Mutational analysis of a minibinder against THEM4

The target is acyl-coenzyme A thioesterase THEM4 from Sphingomonas chungangi.

Target sequence: MIASLRAFLNRIAGGRPEEHDITALGADLDRWSTTLAEAAVEETEQVYGRRPDLLGRGQATWPAVRFTHLDDNSLEGVVTFDRYFLGRHGVAHGGAIAFLFDEIAGRLAHLGGRPMARTGYLRIDFRAIAPIEVELRISGRYLREEGRKRILRLELAHGDTLCAEAEVLMVTLKPGQR

Starting binder sequence: MKKLKIKRLTIYFDYDGDLEFVPPGVDYIIVPLPDTPNEGEELYEKLRELLPGFLDPDNDEDEEIVVVVKFIN

Modelled complex:
């Protein structure tokens, strides 16, 4: 289902359907939304976006990352920005890169059985354009850990070209925080 | 791959309303978001609205943008 949804979103983003097709599509989506509402569950039972064994954790709302290496202090993987992440002129939107980096930071922050942490800041330097619809490499590693702070470095590259790099502060939760 | 002029995006996440990590004197855009599991998706939608063409290859200006996500609730 999620792979079909991604393909559908790409065809919407890259298409120019006629008005009657837009109207018919809206009606079909409303009908399916009504059917799916019958399967509604509480947040704690939600499966969408919570399948780490599936591409993109089983969701369509962010870029599908495939991790190729994970250890206690680092990760590597590949990602393709589908057409619906387009900024302009074949370039991935900078917000989509930020969204990707926040997701990767969350994964890296919890490697090695580390306790829950959440993002304090994400600082991204964009070095070159990141094209859509091509395979890009991602990587992340720990720079240091100090008390409640985890400082991470992330990179996005196309071949030998560094497209973007980030420094991320993750902060462990205080007792009683969510 | 085309090189970019200086482009930086910094996002601070303000959970307590005190802007703890934001340096003094920095201009920033406030983005109010609910503190939910889908906050990243909502942030992305907001960034698309705020930053049309930020990484456009034809944009040769230096740009440094600071966003503060302020969690509501």
């Amino acid at each position: 289902m999620i792979a079909s949804l991604r393909a559908f979103l790409n065809r919407i983003a890259g298409g120019r359907p006629e008005e009657h097709d837009i109207t018919a599509l809206g009606a079909d989506l409303d009908r399916w939304s009504t059917t799916l509402a019958e399967a509604a569950v509480e947040e704690t039972e939600q499966v969408y976006g919570r399948r780490p064994d599936l591409l993109g954790r089983g969701q369509a709302t962010w870029p599908a990352v495939r991790f190729t290496h994970l250890d206690d202090n680092s990760l590597e993987g590949v990602v393709t920005f589908d057409r619906y992440f387009l900024g302009r002129h074949g370039v991935a939107h900078g917000g989509a890169i930020a969204f990707l980096f926040d997701e990767i930071a969350g994964r890296l922050a919890h490697l090695g059985g580390r306790p829950m942490a959440r993002t304090g800041y994400l600082r991204i330097d964009f070095r070159a354009i990141a094209p859509i619809e091509v395979e890009l490499r991602i990587s992340g590693r720990y720079l240091r850990e100090e008390g409640r702070k985890r400082i991470l470095r992330l990179e996005l590259a196309h071949g030998d070209t560094l497209c973007a790099e980030a420094e991320v502060l993750m902060v462990t939760l205080k007792p009683g925080q969510r | 791959m085309k090189k970019l002029k200086i482009k930086r995006l910094t996002i601070y996440f303000d959970y307590d309303g005190d802007l703890e990590f934001v340096p003094p004197g920095v201009d920033y855009i406030i983005v109010p978001l609910p503190d939910t599991p889908n906050e990243g998706e909502e942030l992305y939608e907001k960034l698309r609205e705020l930053l049309p063409g930020f990484l456009d290859p034809d944009n040769d200006e230096d740009e440094e943008i600071v966003v503060v996500v302020k969690f509501i609730n």

Nothing here was measured in the laboratory: all structures and all effects on binding are a model's predictions.

The first design combines Gly17Asp and Glu39Tyr, and predicted affinity rises over that of the starting binder. Neither original residue has a steady contact with the target. Asp17, in a loop, now hydrogen bonds to the target's Gln177, while Tyr39, in the binder's helix, packs against the target's Asp102 and hydrogen bonds to it. Tyrosine plausibly suits this spot because it can donate a hydrogen bond to a carboxylate, which glutamate would tend to repel. The binder's Asn38 and Phe54 also gain packing, on target Tyr48 and Gly94 respectively. The two mutations cannot be credited separately, and both are carried forward in the running best.

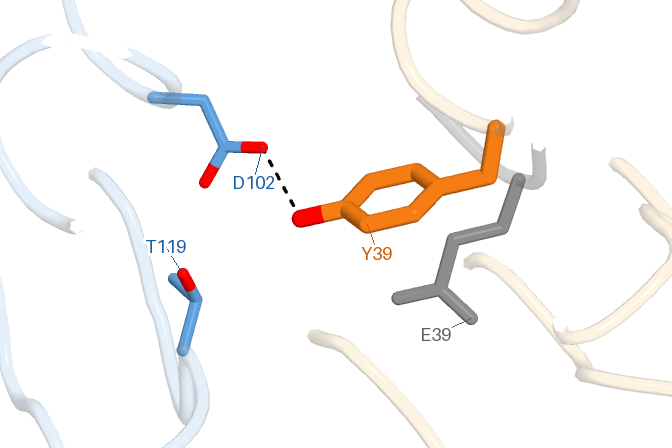
Glu39Tyr near target Asp102 and Thr119, with the old side chain in gray, the new one in orange and target residues in blue. These views use one predicted model apiece and draw its polar contacts as dashes; some don't hold up in repeat predictions, and the text doesn't count them.

Leu55Phe leaves predicted affinity about where it was. In this binder loop, leucine and phenylalanine both pack against the target's Gly94 and Phe126. The site appears to accept either hydrophobic side chain, but the larger ring finds no additional partner. Leu55 is retained.

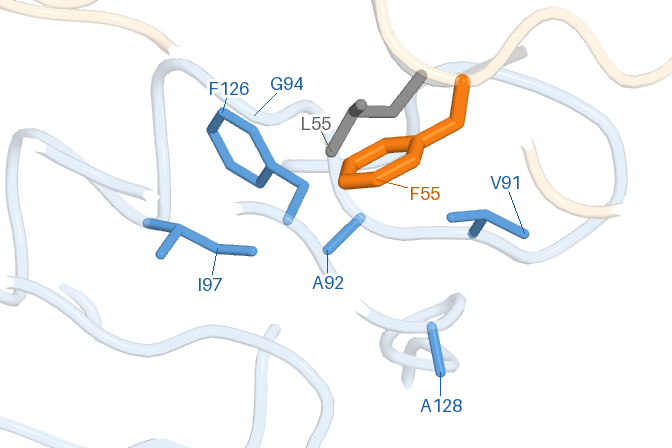
Leu55Phe with nearby target residues, including Gly94, Ile97 and Phe126.

With Leu51Lys and Leu55His together, the modelled interface deteriorates sharply. The backbone of the binder's Leu51 hydrogen bonds to target His93, whereas Lys51 only grazes that residue. His55 gives up the packing on Gly94 and Phe126 and keeps just a faint contact with target Arg88. New contacts from the binder's Arg48 and Pro52 come alongside the loss of those that Asn38 and Tyr39 had gained. Making this loop more polar probably weakens its fit against a nonpolar patch, although either mutation could be the main cause. Neither is kept.

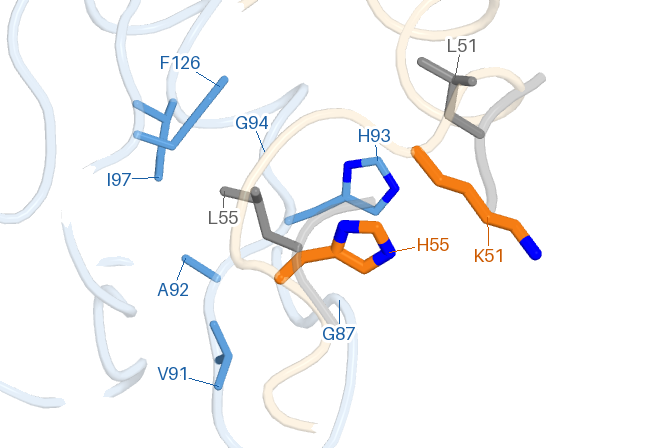
Leu51Lys and Leu55His with nearby target residues, including His93, Gly94 and Phe126.

The predicted effect of Phe21Tyr is neutral. Phe21, in a binder loop, lies against the target's Gly120, Tyr121 and Leu169, and tyrosine keeps the contacts with Tyr121 and Leu169. Its hydroxyl makes no hydrogen bond to the target. Elsewhere, the binder's Arg8 is no longer close to the like-charged target Arg123, with no evident net benefit. The running best is unchanged.

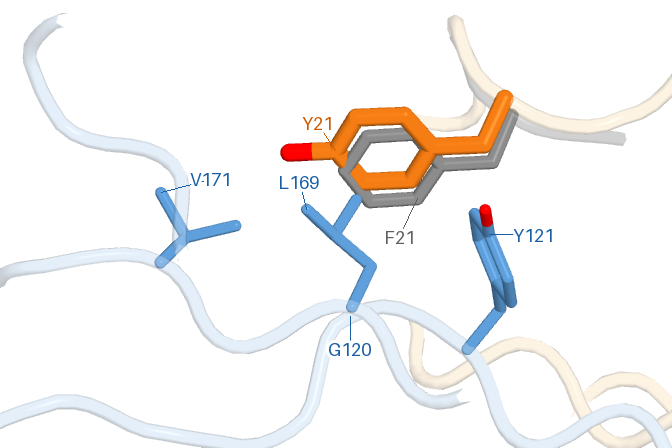
Phe21Tyr beside target Gly120, Tyr121, Leu169 and Val171.

Glu41Leu produces no clear predicted gain or loss. From the binder's helix, Glu41 hydrogen bonds to target Tyr48 and Thr61 and packs against both, as well as Phe99. Leucine cannot make those hydrogen bonds but still packs on Thr61 and Phe99. One reading is that burying a nonpolar side chain in place of a charge compensates for the missing bonds. Glu41 stays.

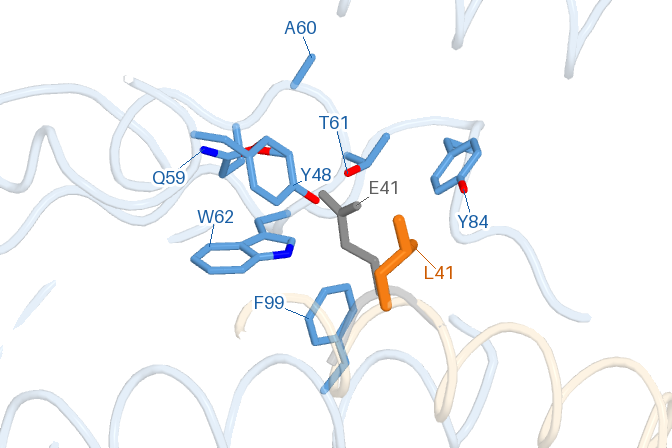
Glu41Leu among target residues that include Tyr48, Thr61, Trp62 and Phe99.

Lys7Glu brings a large predicted loss. Lys7 belongs to the binder strand that pairs with the target's strand from Gly120 to Phe126, and it both packs on Phe126 and hydrogen bonds to it backbone to backbone. With glutamate, the binder can no longer be placed reliably on the target. Charge reversal near the target's acidic Asp125 may contribute, but glutamate could form the same backbone bond, so the contacts do not fully explain the result. The mutation is discarded.

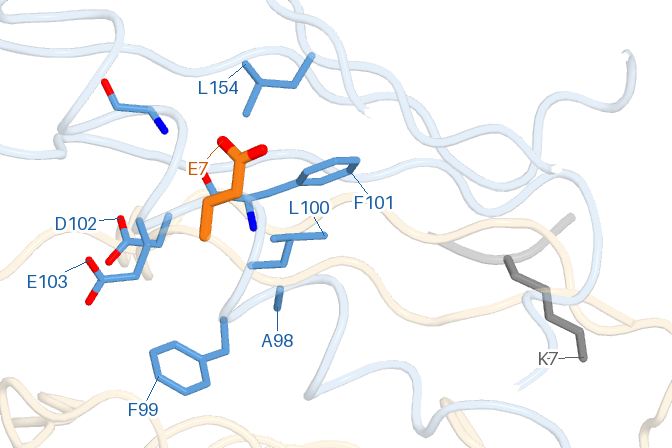
Lys7Glu, with the variant overlaid on the earlier pose and target residues including Phe99, Asp102 and Glu103 drawn.

Predicted affinity falls steeply with Arg48Tyr. In the binder's helix, Arg48 hydrogen bonds to the backbone of target Leu86 and packs on His93. Tyrosine still packs on His93 and makes a backbone hydrogen bond to it, but the link to Leu86 is gone. The binder also loses the Leu51 bond to His93 and the packing of Tyr39 and Phe54. Arginine's long, flexible hydrogen bond donor seems to anchor the helix to this target loop in a way that a rigid ring does not. Arg48 is retained.

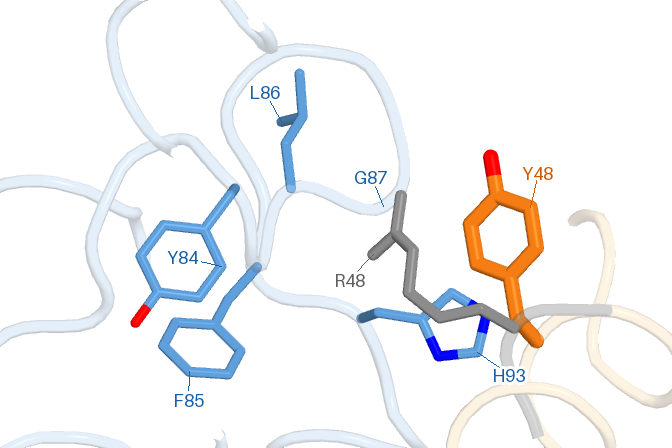
Arg48Tyr beside target Tyr84, Phe85, Leu86, Gly87 and His93.

For Arg48Leu combined with Phe54His, the predicted effect is strongly negative. Leu48 packs on target His93 but has no side-chain donor for Leu86. The binder's loop residue Phe54 packs on target Gly94 and Phe126 and shares a backbone hydrogen bond with Gly94, whereas His54 holds no steady contact. Hydrogen bonds from the binder's Tyr15 and Tyr39 disappear too. Both replacements of Arg48 thus lose the Leu86 bond, which supports its importance, though the share owed to Phe54His is unknown. The running best stands.

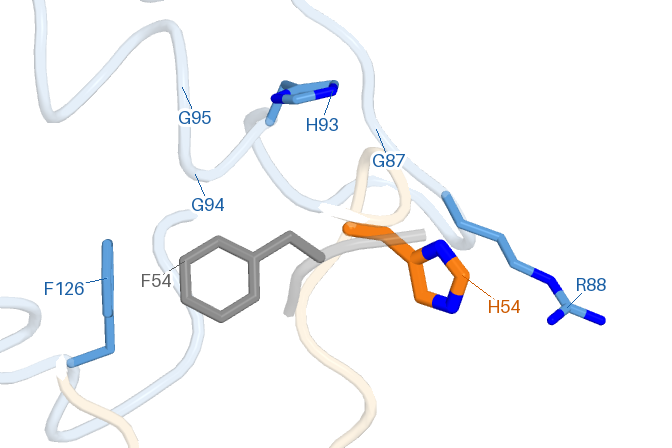
Phe54His with nearby target residues, including His93, Gly94 and Phe126.

Asp35Phe improves the modelled interface. Asp35, in a binder loop, forms a salt bridge with the target's terminal Arg178, and phenylalanine packs against that arginine instead. An aromatic ring can lie along arginine's aliphatic stem or its flat charged group, which may be worth more than a salt bridge exposed to water. The binder's Asp16 also gains a salt bridge with target Arg118, while Tyr39 stops packing on Asp102 and Phe54 on Gly94, so the benefit may not be purely local. Phe35 joins Asp17 and Tyr39 in the running best.

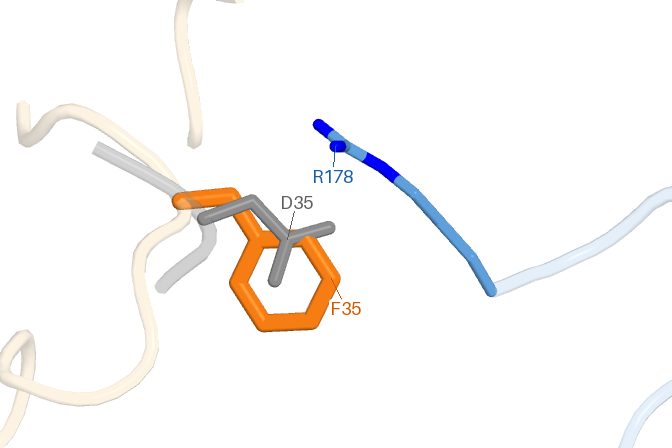
Asp35Phe beside target Arg178.

Predicted affinity falls with Pro57Ser. The binder's loop residue Pro57 packs on target His89 and Val91, and serine makes no lasting contact, although Phe54 regains its packing on Gly94. Proline offers a nonpolar ring and restricts the backbone, and the loss of either property could account for the decline. Pro57 is kept.

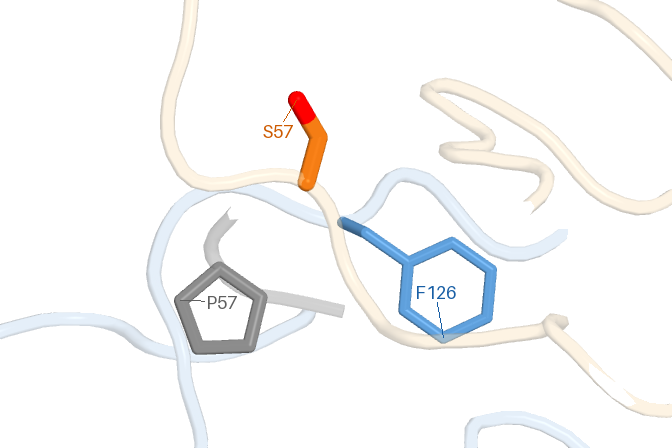
Pro57Ser, with the earlier binder overlaid on the new pose and target Phe126 drawn.

Asn73Lys, at the binder's C-terminus, causes a large predicted loss. Asparagine only brushes target Arg178, and lysine has no steady partner. The binder shifts on the target: its Tyr15 loses a hydrogen bond to Thr119, Asp16 its salt bridge with Arg118, and Phe21 its packing on Val171, while Asp18 gains a salt bridge with Arg148 and Phe13 packs on Gly120. Repulsion from Arg178 is a possible trigger, but so slight an original contact explains little of the effect. The mutation is not adopted.

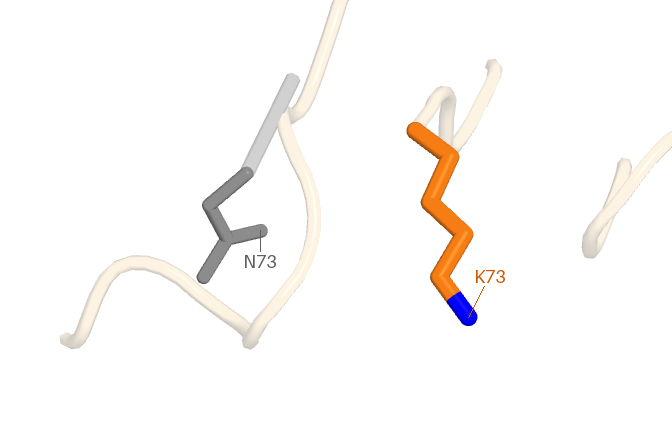
Asn73Lys, with the earlier binder overlaid on the new pose and no target residue near enough to be drawn.

When Phe13Ser is paired with Leu47Phe, the modelled interface deteriorates. On the binder's pairing strand, Ser13 preserves the backbone hydrogen bond to target Gly120 but lacks the ring that packed on Thr119. In the helix, Phe47 packs on target Gly95 as leucine did, and the binder's Tyr44 adds a contact with His93. Lost packing at position 13 is the more visible explanation, though a cost from the bulkier Phe47 cannot be excluded. Both mutations are dropped.

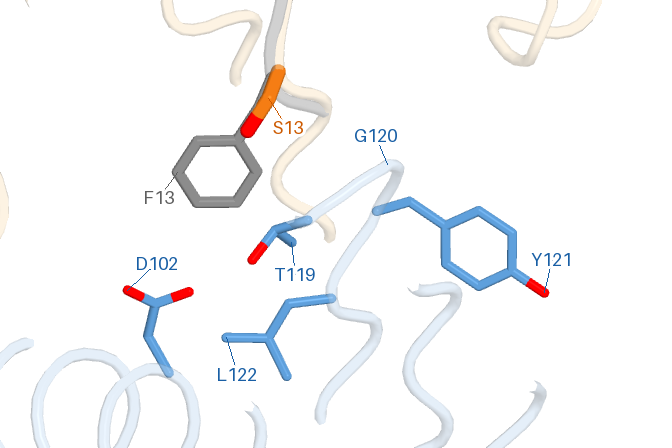
Phe13Ser beside target Asp102, Thr119, Gly120, Tyr121 and Leu122.

Phe21Tyr, now made in the binder that carries Phe35, again leaves predicted affinity essentially level. Tyrosine keeps the packing on target Leu169 and Val171 and loses that on Gly120. Nearby, the binder's Asp17 takes over the Arg118 salt bridge from Asp16 and engages target Gln177. Either aromatic ring appears adequate here, and Phe21 remains.

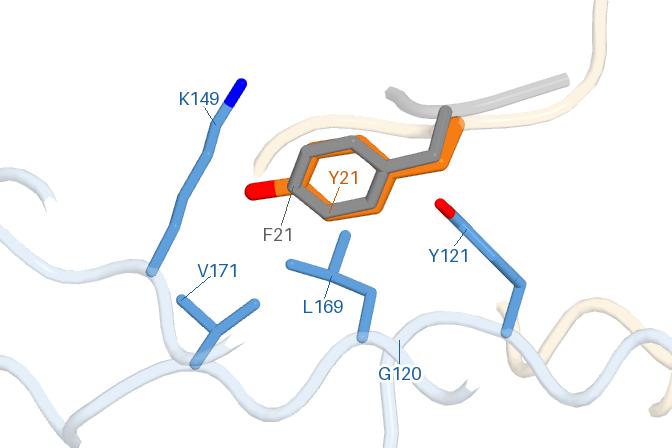
Phe21Tyr beside target Gly120, Tyr121, Lys149, Leu169 and Val171.

Arg8Met together with Glu45Leu lowers predicted affinity severely. On the binder's pairing strand, Arg8 forms a salt bridge with target Asp125 and packs on Arg123 despite their like charges, whereas Glu45, in the helix, has only marginal contact with target Tyr84. The double mutant yields no trustworthy binding position, so its contacts cannot be read. Removal of the salt bridge is a likely cause, but it is not tested alone. The running best is unchanged.

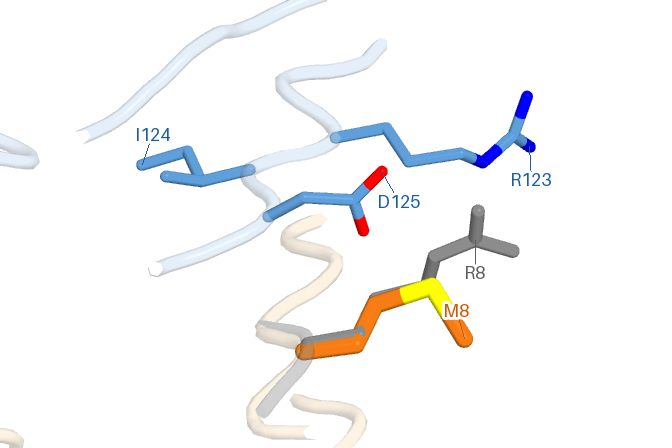
Arg8Met beside target Arg123, Ile124 and Asp125.

The combination of Arg8Tyr and Pro37Trp also gives a large predicted loss. Pro37, in a binder loop, lightly touches target Gln46 and Tyr48, and tryptophan adds considerable bulk there. Tyrosine at position 8, like methionine, lacks the charge to pair with target Asp125, and again the binder's placement becomes uncertain. The shared result points to Arg8, with the caveat that each design carries a second mutation. Neither change is kept.

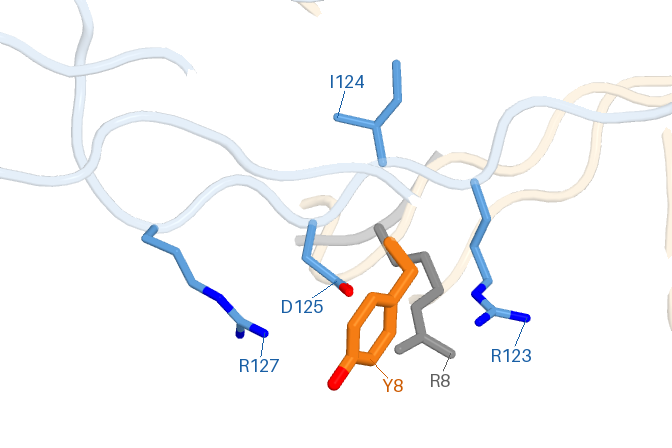
Arg8Tyr, with the variant overlaid on the earlier pose and target Arg123, Ile124, Asp125 and Arg127 drawn.

The best design overall carries Gly17Asp, Asp35Phe and Glu39Tyr. It shows a large predicted gain over the starting binder, and its interface is modelled with confidence.

Final binder sequence: MKKLKIKRLTIYFDYDDDLEFVPPGVDYIIVPLPFTPNYGEELYEKLRELLPGFLDPDNDEDEEIVVVVKFIN

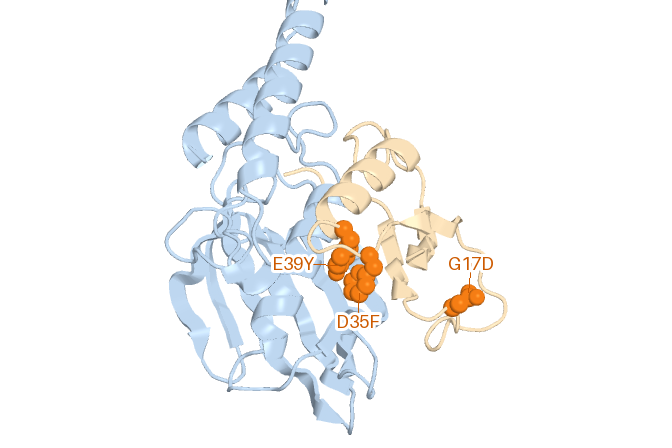
The final complex, with the target in pale blue, the binder in pale orange and the side chains that differ from the start as orange spheres.

For this target, the predictions favor a binder strand, residues 7 to 13, that pairs backbone to backbone with the target's Gly120 to Phe126. Lysine is preferred to glutamate at position 7, and the designs suggest keeping arginine at 8 for Asp125 and a ring at 13 for Thr119. In the binder's helix, Tyr44 packs against the target surface around Phe85, Gly95 and Phe99, and Arg48 supplies a hydrogen bond to the Leu86 backbone. The following loop appears to need nonpolar side chains at 51, 54 and 55, near target His93, Gly94 and Phe126, and proline at 57 against His89 and Val91.

At the edges, the predictions favor an aromatic residue at binder position 35 against target Arg178 and, as a pair, Tyr39 facing Asp102 with Asp17 in the acidic loop near Arg118 and Gln177. Tyrosine at 21, leucine at 41 and phenylalanine at 55 are tolerated without predicted gain. The changes to avoid are a negative charge at 7, removal of Arg8 or Arg48, polar replacements among the nonpolar loop residues from 51 to 57, and lysine at the C-terminus.